A binder for this site, on a hydrolase from Reyvirus, had to reconcile two kinds of chemistry. A largely helical stretch displayed aromatic rings, which favor burial, among charged side chains, which are costly to take out of water unless they find a partner.

The target sequence: MLYDITHKRATGETVTPYLLLTRDDAGRQLRHIAWTYDDGGWSTSLSEDGTVLFAVLSRSGEHLTTEYRIVAHS

The starting antibody Fv: VH: EVKLEESGGGLVQPGGSMKLSCAASGFTFSKKRMNWVRQSPEKGLEWVAEISNKKYEGAIYYAESVKERFTILRDDSKSSVYLQMNSLRAEDTGIYYCSRPASALLQSGEKGTSVWGAGTTVTVSS VL: DIQMTQSPTSLSASVGETVTITCRTSENVVNFLTWYQQKQGKSPQVLVYNVDTLADGVPSRFSGSGSGTQYSLKINSLQPEDFGTYYCQHILAVPLTFGGGTKLEIK

Co-folded model of the target and the binder:
Amino acid sequence: MLYDITHKRATGETVTPYLLLTRDDAGRQLRHIAWTYDDGGWSTSLSEDGTVLFAVLSRSGEHLTTEYRIVAHS
Amino acid sequence: EVKLEESGGGLVQPGGSMKLSCAASGFTFSKKRMNWVRQSPEKGLEWVAEISNKKYEGAIYYAESVKERFTILRDDSKSSVYLQMNSLRAEDTGIYYCSRPASALLQSGEKGTSVWGAGTTVTVSS
Amino acid sequence: DIQMTQSPTSLSASVGETVTITCRTSENVVNFLTWYQQKQGKSPQVLVYNVDTLADGVPSRFSGSGSGTQYSLKINSLQPEDFGTYYCQHILAVPLTFGGGTKLEIK
Repeated sequence: MLYDITHKRATGETVTPYLLLTRDDAGRQLRHIAWTYDDGGWSTSLSEDGTVLFAVLSRSGEHLTTEYRIVAHS
Repeated sequence: EVKLEESGGGLVQPGGSMKLSCAASGFTFSKKRMNWVRQSPEKGLEWVAEISNKKYEGAIYYAESVKERFTILRDDSKSSVYLQMNSLRAEDTGIYYCSRPASALLQSGEKGTSVWGAGTTVTVSS
Repeated sequence: DIQMTQSPTSLSASVGETVTITCRTSENVVNFLTWYQQKQGKSPQVLVYNVDTLADGVPSRFSGSGSGTQYSLKINSLQPEDFGTYYCQHILAVPLTFGGGTKLEIK
């Protein structure tokens, strides 16, 4: 079974930037994205099963949220 | 002063092996992910491998072109990262840099400054 | 893999001119984009990270812009020391690909 990673941008738009990954590769990719956001100063939260990443940036009156999600490729 | 210094390059035959070393100073090495990047006239700059810090469980990523032939390693007690290269091919020829990626340093007045070594040259030729 | 397409591949310009180098990405890199300058015989040095933030010590004649899949590096009032090769790189997702480079030559 192959998987994609969806990205819900802070604007509310959802895109699917990463396609046709094995489950292991999708998991490794999501973790890399999480670490990139963390290094970029975002607060990150990865779901217990490792399939959903939430990232939040709060600064100077701004509050941005974004979400990445591993989904089965249909 | 932040510094990265590569060593271990040289001439090697196809199918041979070589180990590159990178010594770091001037920053908390154990908290940073580290990369190897190579450069050749034919391919330009090419990311080779990344190794994460302990916070991210030392996760390792490779470019597809080197997967299963190269091994990236780190030794935090020596502030060093290594690249073990096996089954070398002519297309592996180039200058190898170790680097700390730009986004790795958003702490206490630091901007996401990238740091690169001066590089070490690997030549794979018969 | 995220493809990084730089243009132009090479560029000649005179001192005092303004030049723009572009980097198109095959996917949204969410502003995790870095510009490097490489002078002949030296390792790449960061100029701009996070799209538009100048690295320490970089002259204000350099500026970065863009979002989504299109990014630009602009050099105002080109100086003799600005010749060299310029690269973009994304760092969001592996592989951390670079653009093919833009060689800037001063007339």

The structures and binding outcomes are all predictions, with no experimental measurements behind them. Numbering runs sequentially along each chain; binder residues are marked heavy or light, and the rest belong to the target.

At the start, the heavy chain paired Arg33 with target Asp39 and Lys55 with target Asp38, and heavy Glu50 hydrogen-bonded to His32. The light chain covered Tyr18, Thr36 and Tyr37. Each mutant was made from the best design so far, the incumbent, and compared with it.

Light Phe32→Tyr + light Ala93→Thr appeared strongly unfavorable to predicted binding. Light Phe32 had rested against Thr36 and Tyr37, and light Ala93 against Tyr18. Each replacement brought a hydroxyl to a nonpolar contact, possibly without a partner, but the mutant could not be docked reliably and the cause remained uncertain.

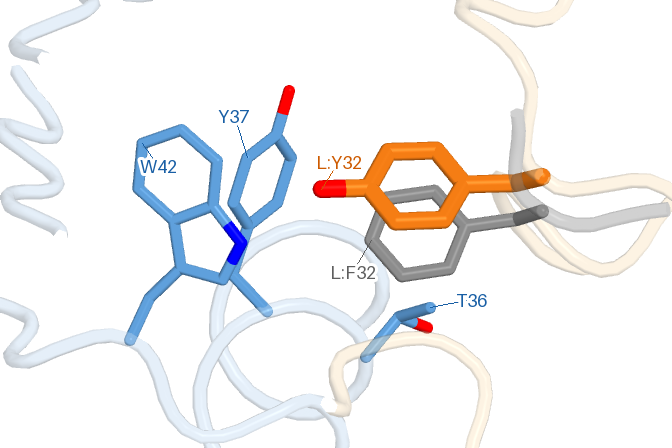
Light Phe32→Tyr overlaid on the earlier pose near Thr36, Tyr37 and Trp42, with the old side chain gray, the new one orange and target residues blue. In every panel, a dashed line is a polar contact in that particular model; some don't hold up in repeat predictions, and the text doesn't count them.

Heavy Ser103→Asn + light Val30→Lys hurt predicted binding badly. Heavy Ser103 had only grazed Asp39, while light Val30 had leaned on Tyr37. No dependable binding geometry emerged. A lysine there would bring positive charge toward Arg9, so repulsion was plausible, although the asparagine could not be excluded.

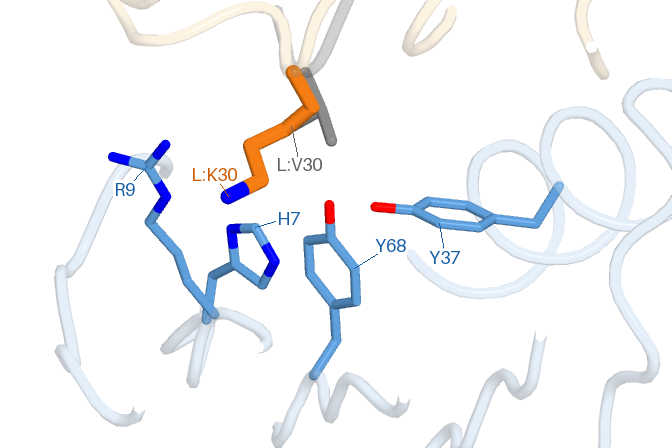
Light Val30→Lys overlaid on the earlier pose near His7, Arg9, Tyr37 and Tyr68.

Following heavy Ala104→Ser, the binder was expected to bind more tightly. The alanine had scarcely reached Asp39; the serine lay against Gly40 and formed a backbone-to-backbone hydrogen bond with Asp39. Since that bond needed no hydroxyl, the benefit may have come from how this part of CDR-H3 settled. This mutant became the incumbent.

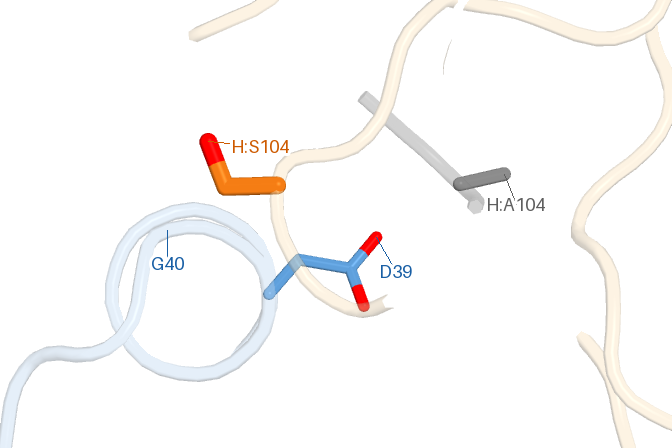
Heavy Ala104→Ser beside Asp39 and Gly40, with the old binder overlaid on the new pose.

The prediction for light Val30→Phe + light Ala93→Ser placed it far below the incumbent. The valine had met Tyr37 and the alanine Tyr18, but the mutant's position on the target was unresolved. A rigid ring may have crowded Tyr37, or the serine may have suited its aromatic neighbor poorly.

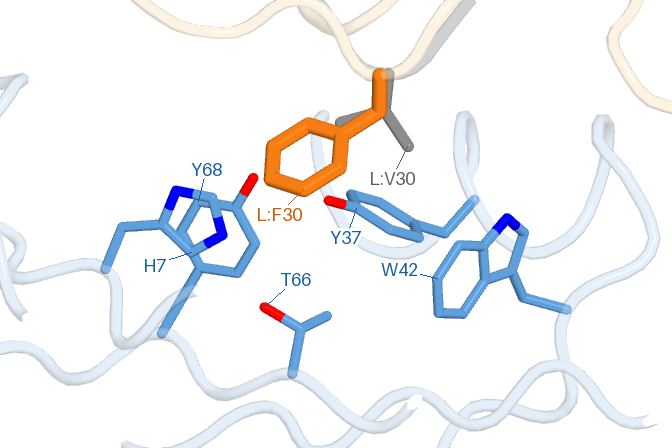
Light Val30→Phe overlaid on the earlier pose near His7, Tyr37, Trp42 and Tyr68.

With heavy Glu50→Met + light Leu92→Met, computed engagement of the target was greatly reduced. Methionine could not reproduce the carboxylate's hydrogen bond to His32. Light Leu92 had fitted against Ile33, Thr36 and Tyr37 while its backbone bonded to His32 and Thr36. Both replacements thus altered residues holding the same helix, and no trustworthy complex was obtained.

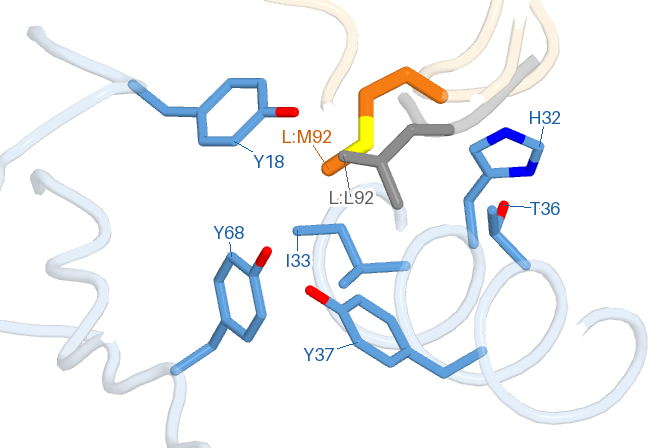
Light Leu92→Met near Tyr18, His32, Ile33, Thr36, Tyr37 and Tyr68.

In the model, heavy Leu105→Met + light Leu92→Phe seemed highly unfavorable to binding. Heavy Leu105 had touched Asp38 and bonded through its backbone to Asp39, whereas the methionine held no lasting contact. Light Phe92 reached Tyr18 and Tyr68 but lost the backbone bond to His32. Hydrogen bonds from heavy Arg33 to His32 and heavy Ser104 to Asp39 also disappeared. The wider aromatic contact apparently did not repay these polar losses.

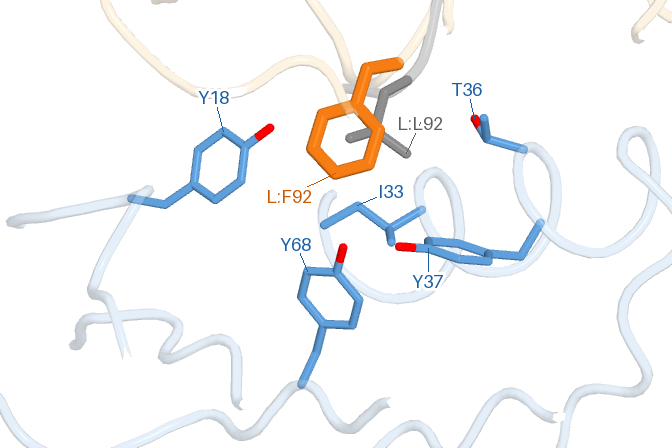
Light Leu92→Phe among Tyr18, Ile33, Thr36, Tyr37 and Tyr68.

Heavy Arg33→Trp + light Ile91→Val severely harmed modelled binding, leaving no credible placement. Heavy Arg33 had formed a salt bridge with Asp39 and hydrogen bonds to His32 and Thr36, a network that a neutral indole could hardly replace. Light Ile91 had bonded to Thr36 through its backbone, which valine shares, so the arginine's removal was the likelier cause.

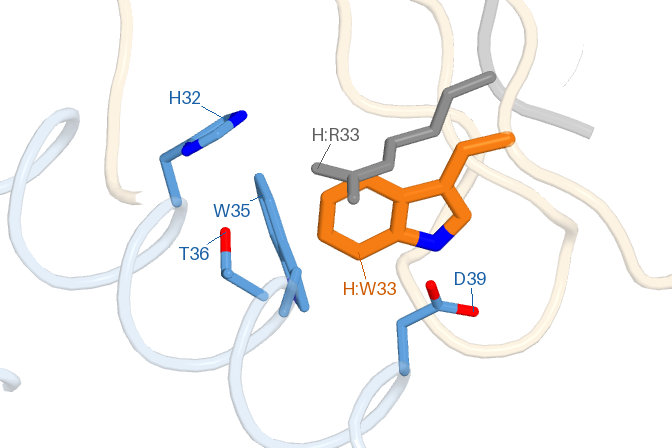
Heavy Arg33→Trp near His32, Trp35, Thr36 and Asp39.

After light Glu27→Asp + light Val30→Glu, tighter binding was predicted. The shorter light Asp27 nearly withdrew from Pro17. Light Glu30 gave up the valine's contact with Tyr37, lay against His7 and formed a salt bridge with Arg9. Elsewhere, heavy Tyr61 gained a hydrogen bond to the His32 backbone. The new charge pair was the most plausible source of the gain, though neither replacement was tested alone. Both passed into the new incumbent.

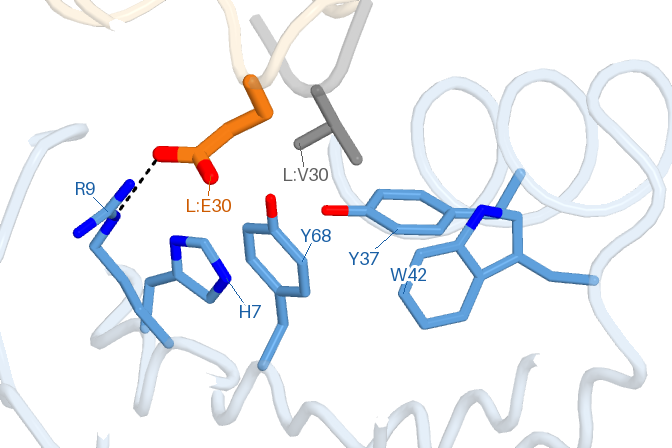
Light Val30→Glu near His7, Arg9, Tyr37 and Tyr68.

Computation put heavy Ala59→Met + heavy Ser104→Pro below the incumbent. Heavy Ala59 had sat against Trp35; the methionine lay along Arg28 and Arg31 instead. Heavy Pro104 still touched Asp39 but lost the backbone bond to it and the contact with Gly40. Proline has no amide hydrogen and restricts the backbone, either of which could have disturbed this pairing.

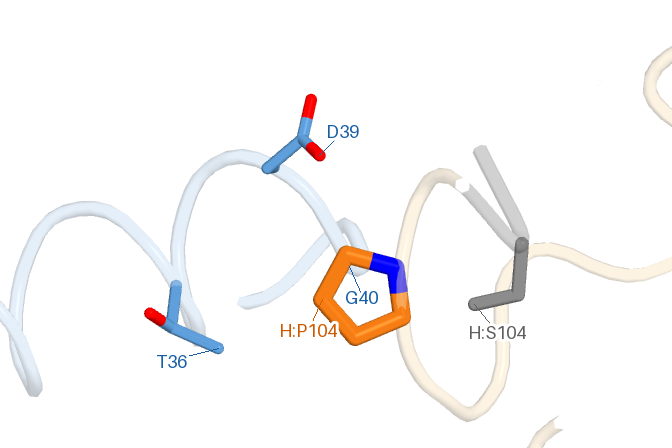
Heavy Ser104→Pro near Thr36, Asp39 and Gly40, with the old binder overlaid on the new pose.

Light Leu92→Met + light Ala93→Leu lowered predicted engagement. Light Leu92 had nestled against Ile33 and Tyr37 with a backbone bond to His32, but methionine only brushed the surface. Light Leu93 kept Tyr18 and exchanged Gln29 for Pro17 and Ile33, while heavy Tyr61 lost its bond to His32. Losing the branched leucine's fit at light position 92 may have outweighed the added contact next door.

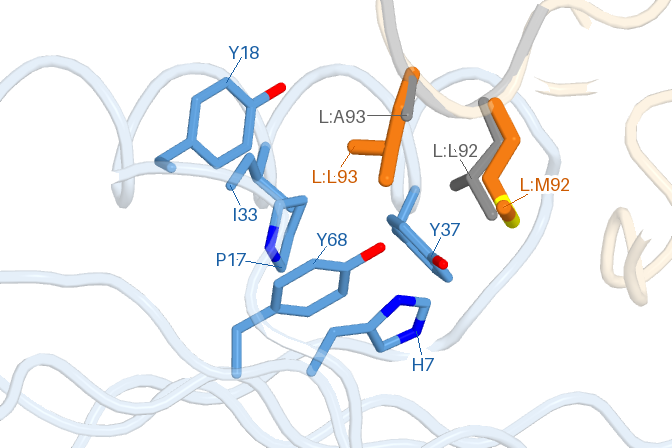
Light Leu92→Met + light Ala93→Leu near Pro17, Tyr18, Ile33 and Tyr37, with the old binder overlaid on the new pose.

Light Asn50→Arg + light Leu92→Glu looked very unfavorable for computed binding. Light Asn50 had made no persistent contact, and the arginine put a like charge close to target Arg59. Light Glu92 hydrogen-bonded to Tyr37 and Tyr68 but gave up the leucine's nonpolar contacts. Light Asp27 gained a salt bridge with Arg9, yet heavy Ser104 lost its bond to Asp39. Repulsion and the cost of desolvating a carboxylate could both have contributed.

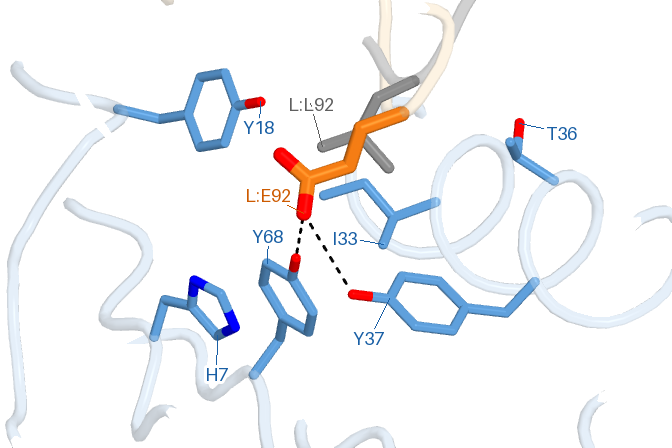
Light Leu92→Glu near Tyr18, Ile33, Thr36, Tyr37 and Tyr68.

Heavy Leu105→Ile neither helped nor hurt predicted binding appreciably. The leucine had rested on Asp39, and its isomer made only glancing contact. That side-chain contact therefore seemed to contribute little, and the incumbent stayed.

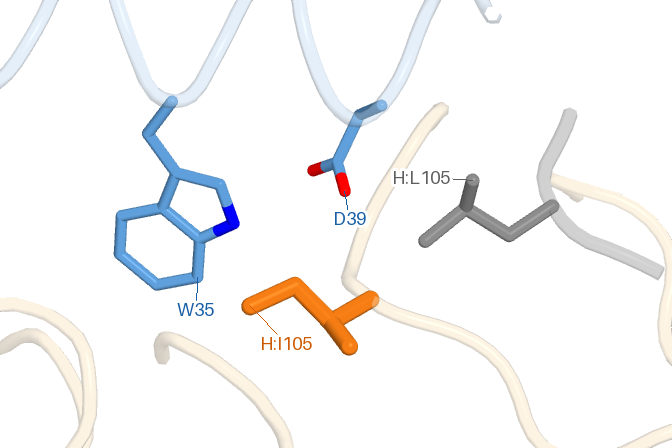
Heavy Leu105→Ile near Trp35 and Asp39, with the old binder overlaid on the new pose.

Following heavy Ser104→Ala + light Leu96→Ile, the binder was expected to bind about as tightly as the incumbent, which was retained. Light Ile96 met His32 as leucine had. Heavy Ala104 now kept both the backbone bond to Asp39 and the contact with Gly40. In this background the hydroxyl appeared dispensable, suggesting that loop placement mattered more.

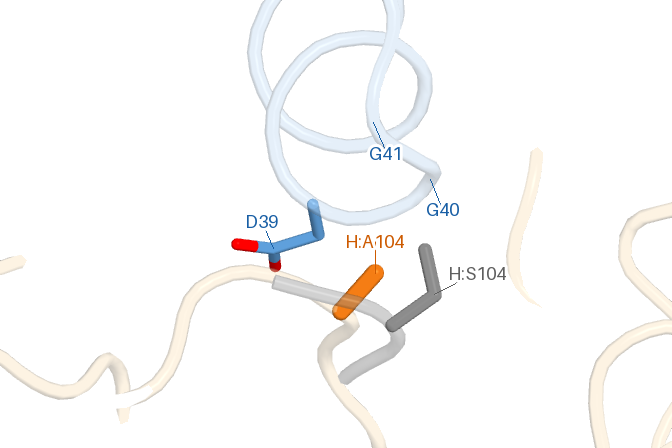
Heavy Ser104→Ala beside Asp39, Gly40 and Gly41.

The calculation placed heavy Pro101→Phe + light Ala93→Tyr above the incumbent. Light Ala93 had touched Tyr18 and Gln29; the tyrosine spread across Pro17, Tyr18, Ile33 and Tyr68 and hydrogen-bonded to Tyr68. Light Val94 gained a backbone bond to Tyr18, although light Ile91 lost its bond to Thr36 and heavy Tyr61 its bond to His32. Heavy position 101 had no stable target contact before or after. The tyrosine was thus the more evident explanation, but an indirect effect of the phenylalanine remained possible. Both were carried forward.

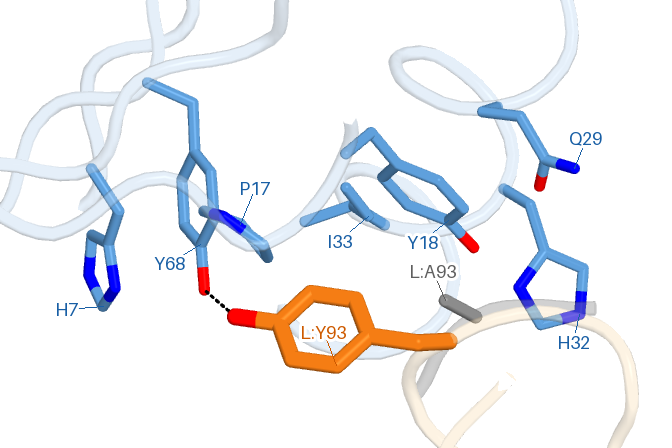
Light Ala93→Tyr among Pro17, Tyr18, Ile33 and Tyr68.

With light Glu30→Ser + light Phe32→Trp, modelled engagement fell. Light Ser30 kept a hydrogen bond to His7 but could not form the salt bridge with Arg9. Light Trp32 preserved the contacts with Thr36 and Tyr37 and added a hydrogen bond to Tyr37, while heavy Ser104 let go of Asp39 and Gly40. The result was consistent with the value of the charge pair, without isolating it.

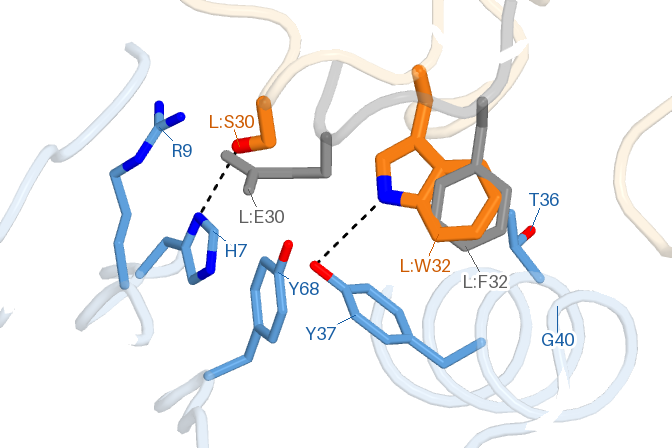
Light Glu30→Ser + light Phe32→Trp near His7, Arg9, Thr36 and Tyr37.

The best design overall carried heavy Pro101→Phe + heavy Ala104→Ser + light Glu27→Asp + light Val30→Glu + light Ala93→Tyr. It had a confidently modelled interface and was predicted to bind far better than the starting antibody.

Its sequence: VH: EVKLEESGGGLVQPGGSMKLSCAASGFTFSKKRMNWVRQSPEKGLEWVAEISNKKYEGAIYYAESVKERFTILRDDSKSSVYLQMNSLRAEDTGIYYCSRFASSLLQSGEKGTSVWGAGTTVTVSS VL: DIQMTQSPTSLSASVGETVTITCRTSDNVENFLTWYQQKQGKSPQVLVYNVDTLADGVPSRFSGSGSGTQYSLKINSLQPEDFGTYYCQHILYVPLTFGGGTKLEIK

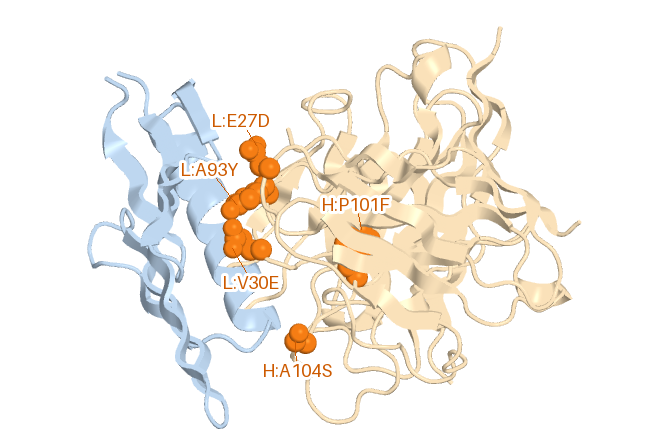
The final complex, with the target pale blue, the binder pale orange and side chains that differ from the start as orange spheres.

The predictions favored a binder that answered the target's charges individually: heavy Arg33 and Lys55 for Asp39 and Asp38, heavy Glu57 for Arg31, and light Glu30 for Arg9. They retained heavy Glu50 as a polar partner for His32, heavy Tyr56 and Tyr61 along the helix, and a small residue at heavy position 104, whose backbone could pair with Asp39. On the light chain they favored Phe32 against Thr36 and Tyr37, a branched, nonpolar Leu92 against Ile33 and Tyr37, and Tyr93 covering Tyr18 while bonding to Tyr68.

They argued against positive charge near Arg9 or Arg59, proline at heavy position 104, nonpolar substitutes for heavy Arg33 or Glu50, and methionine, phenylalanine or glutamate at light position 92. Because these warnings all came from paired replacements, each remained an inference.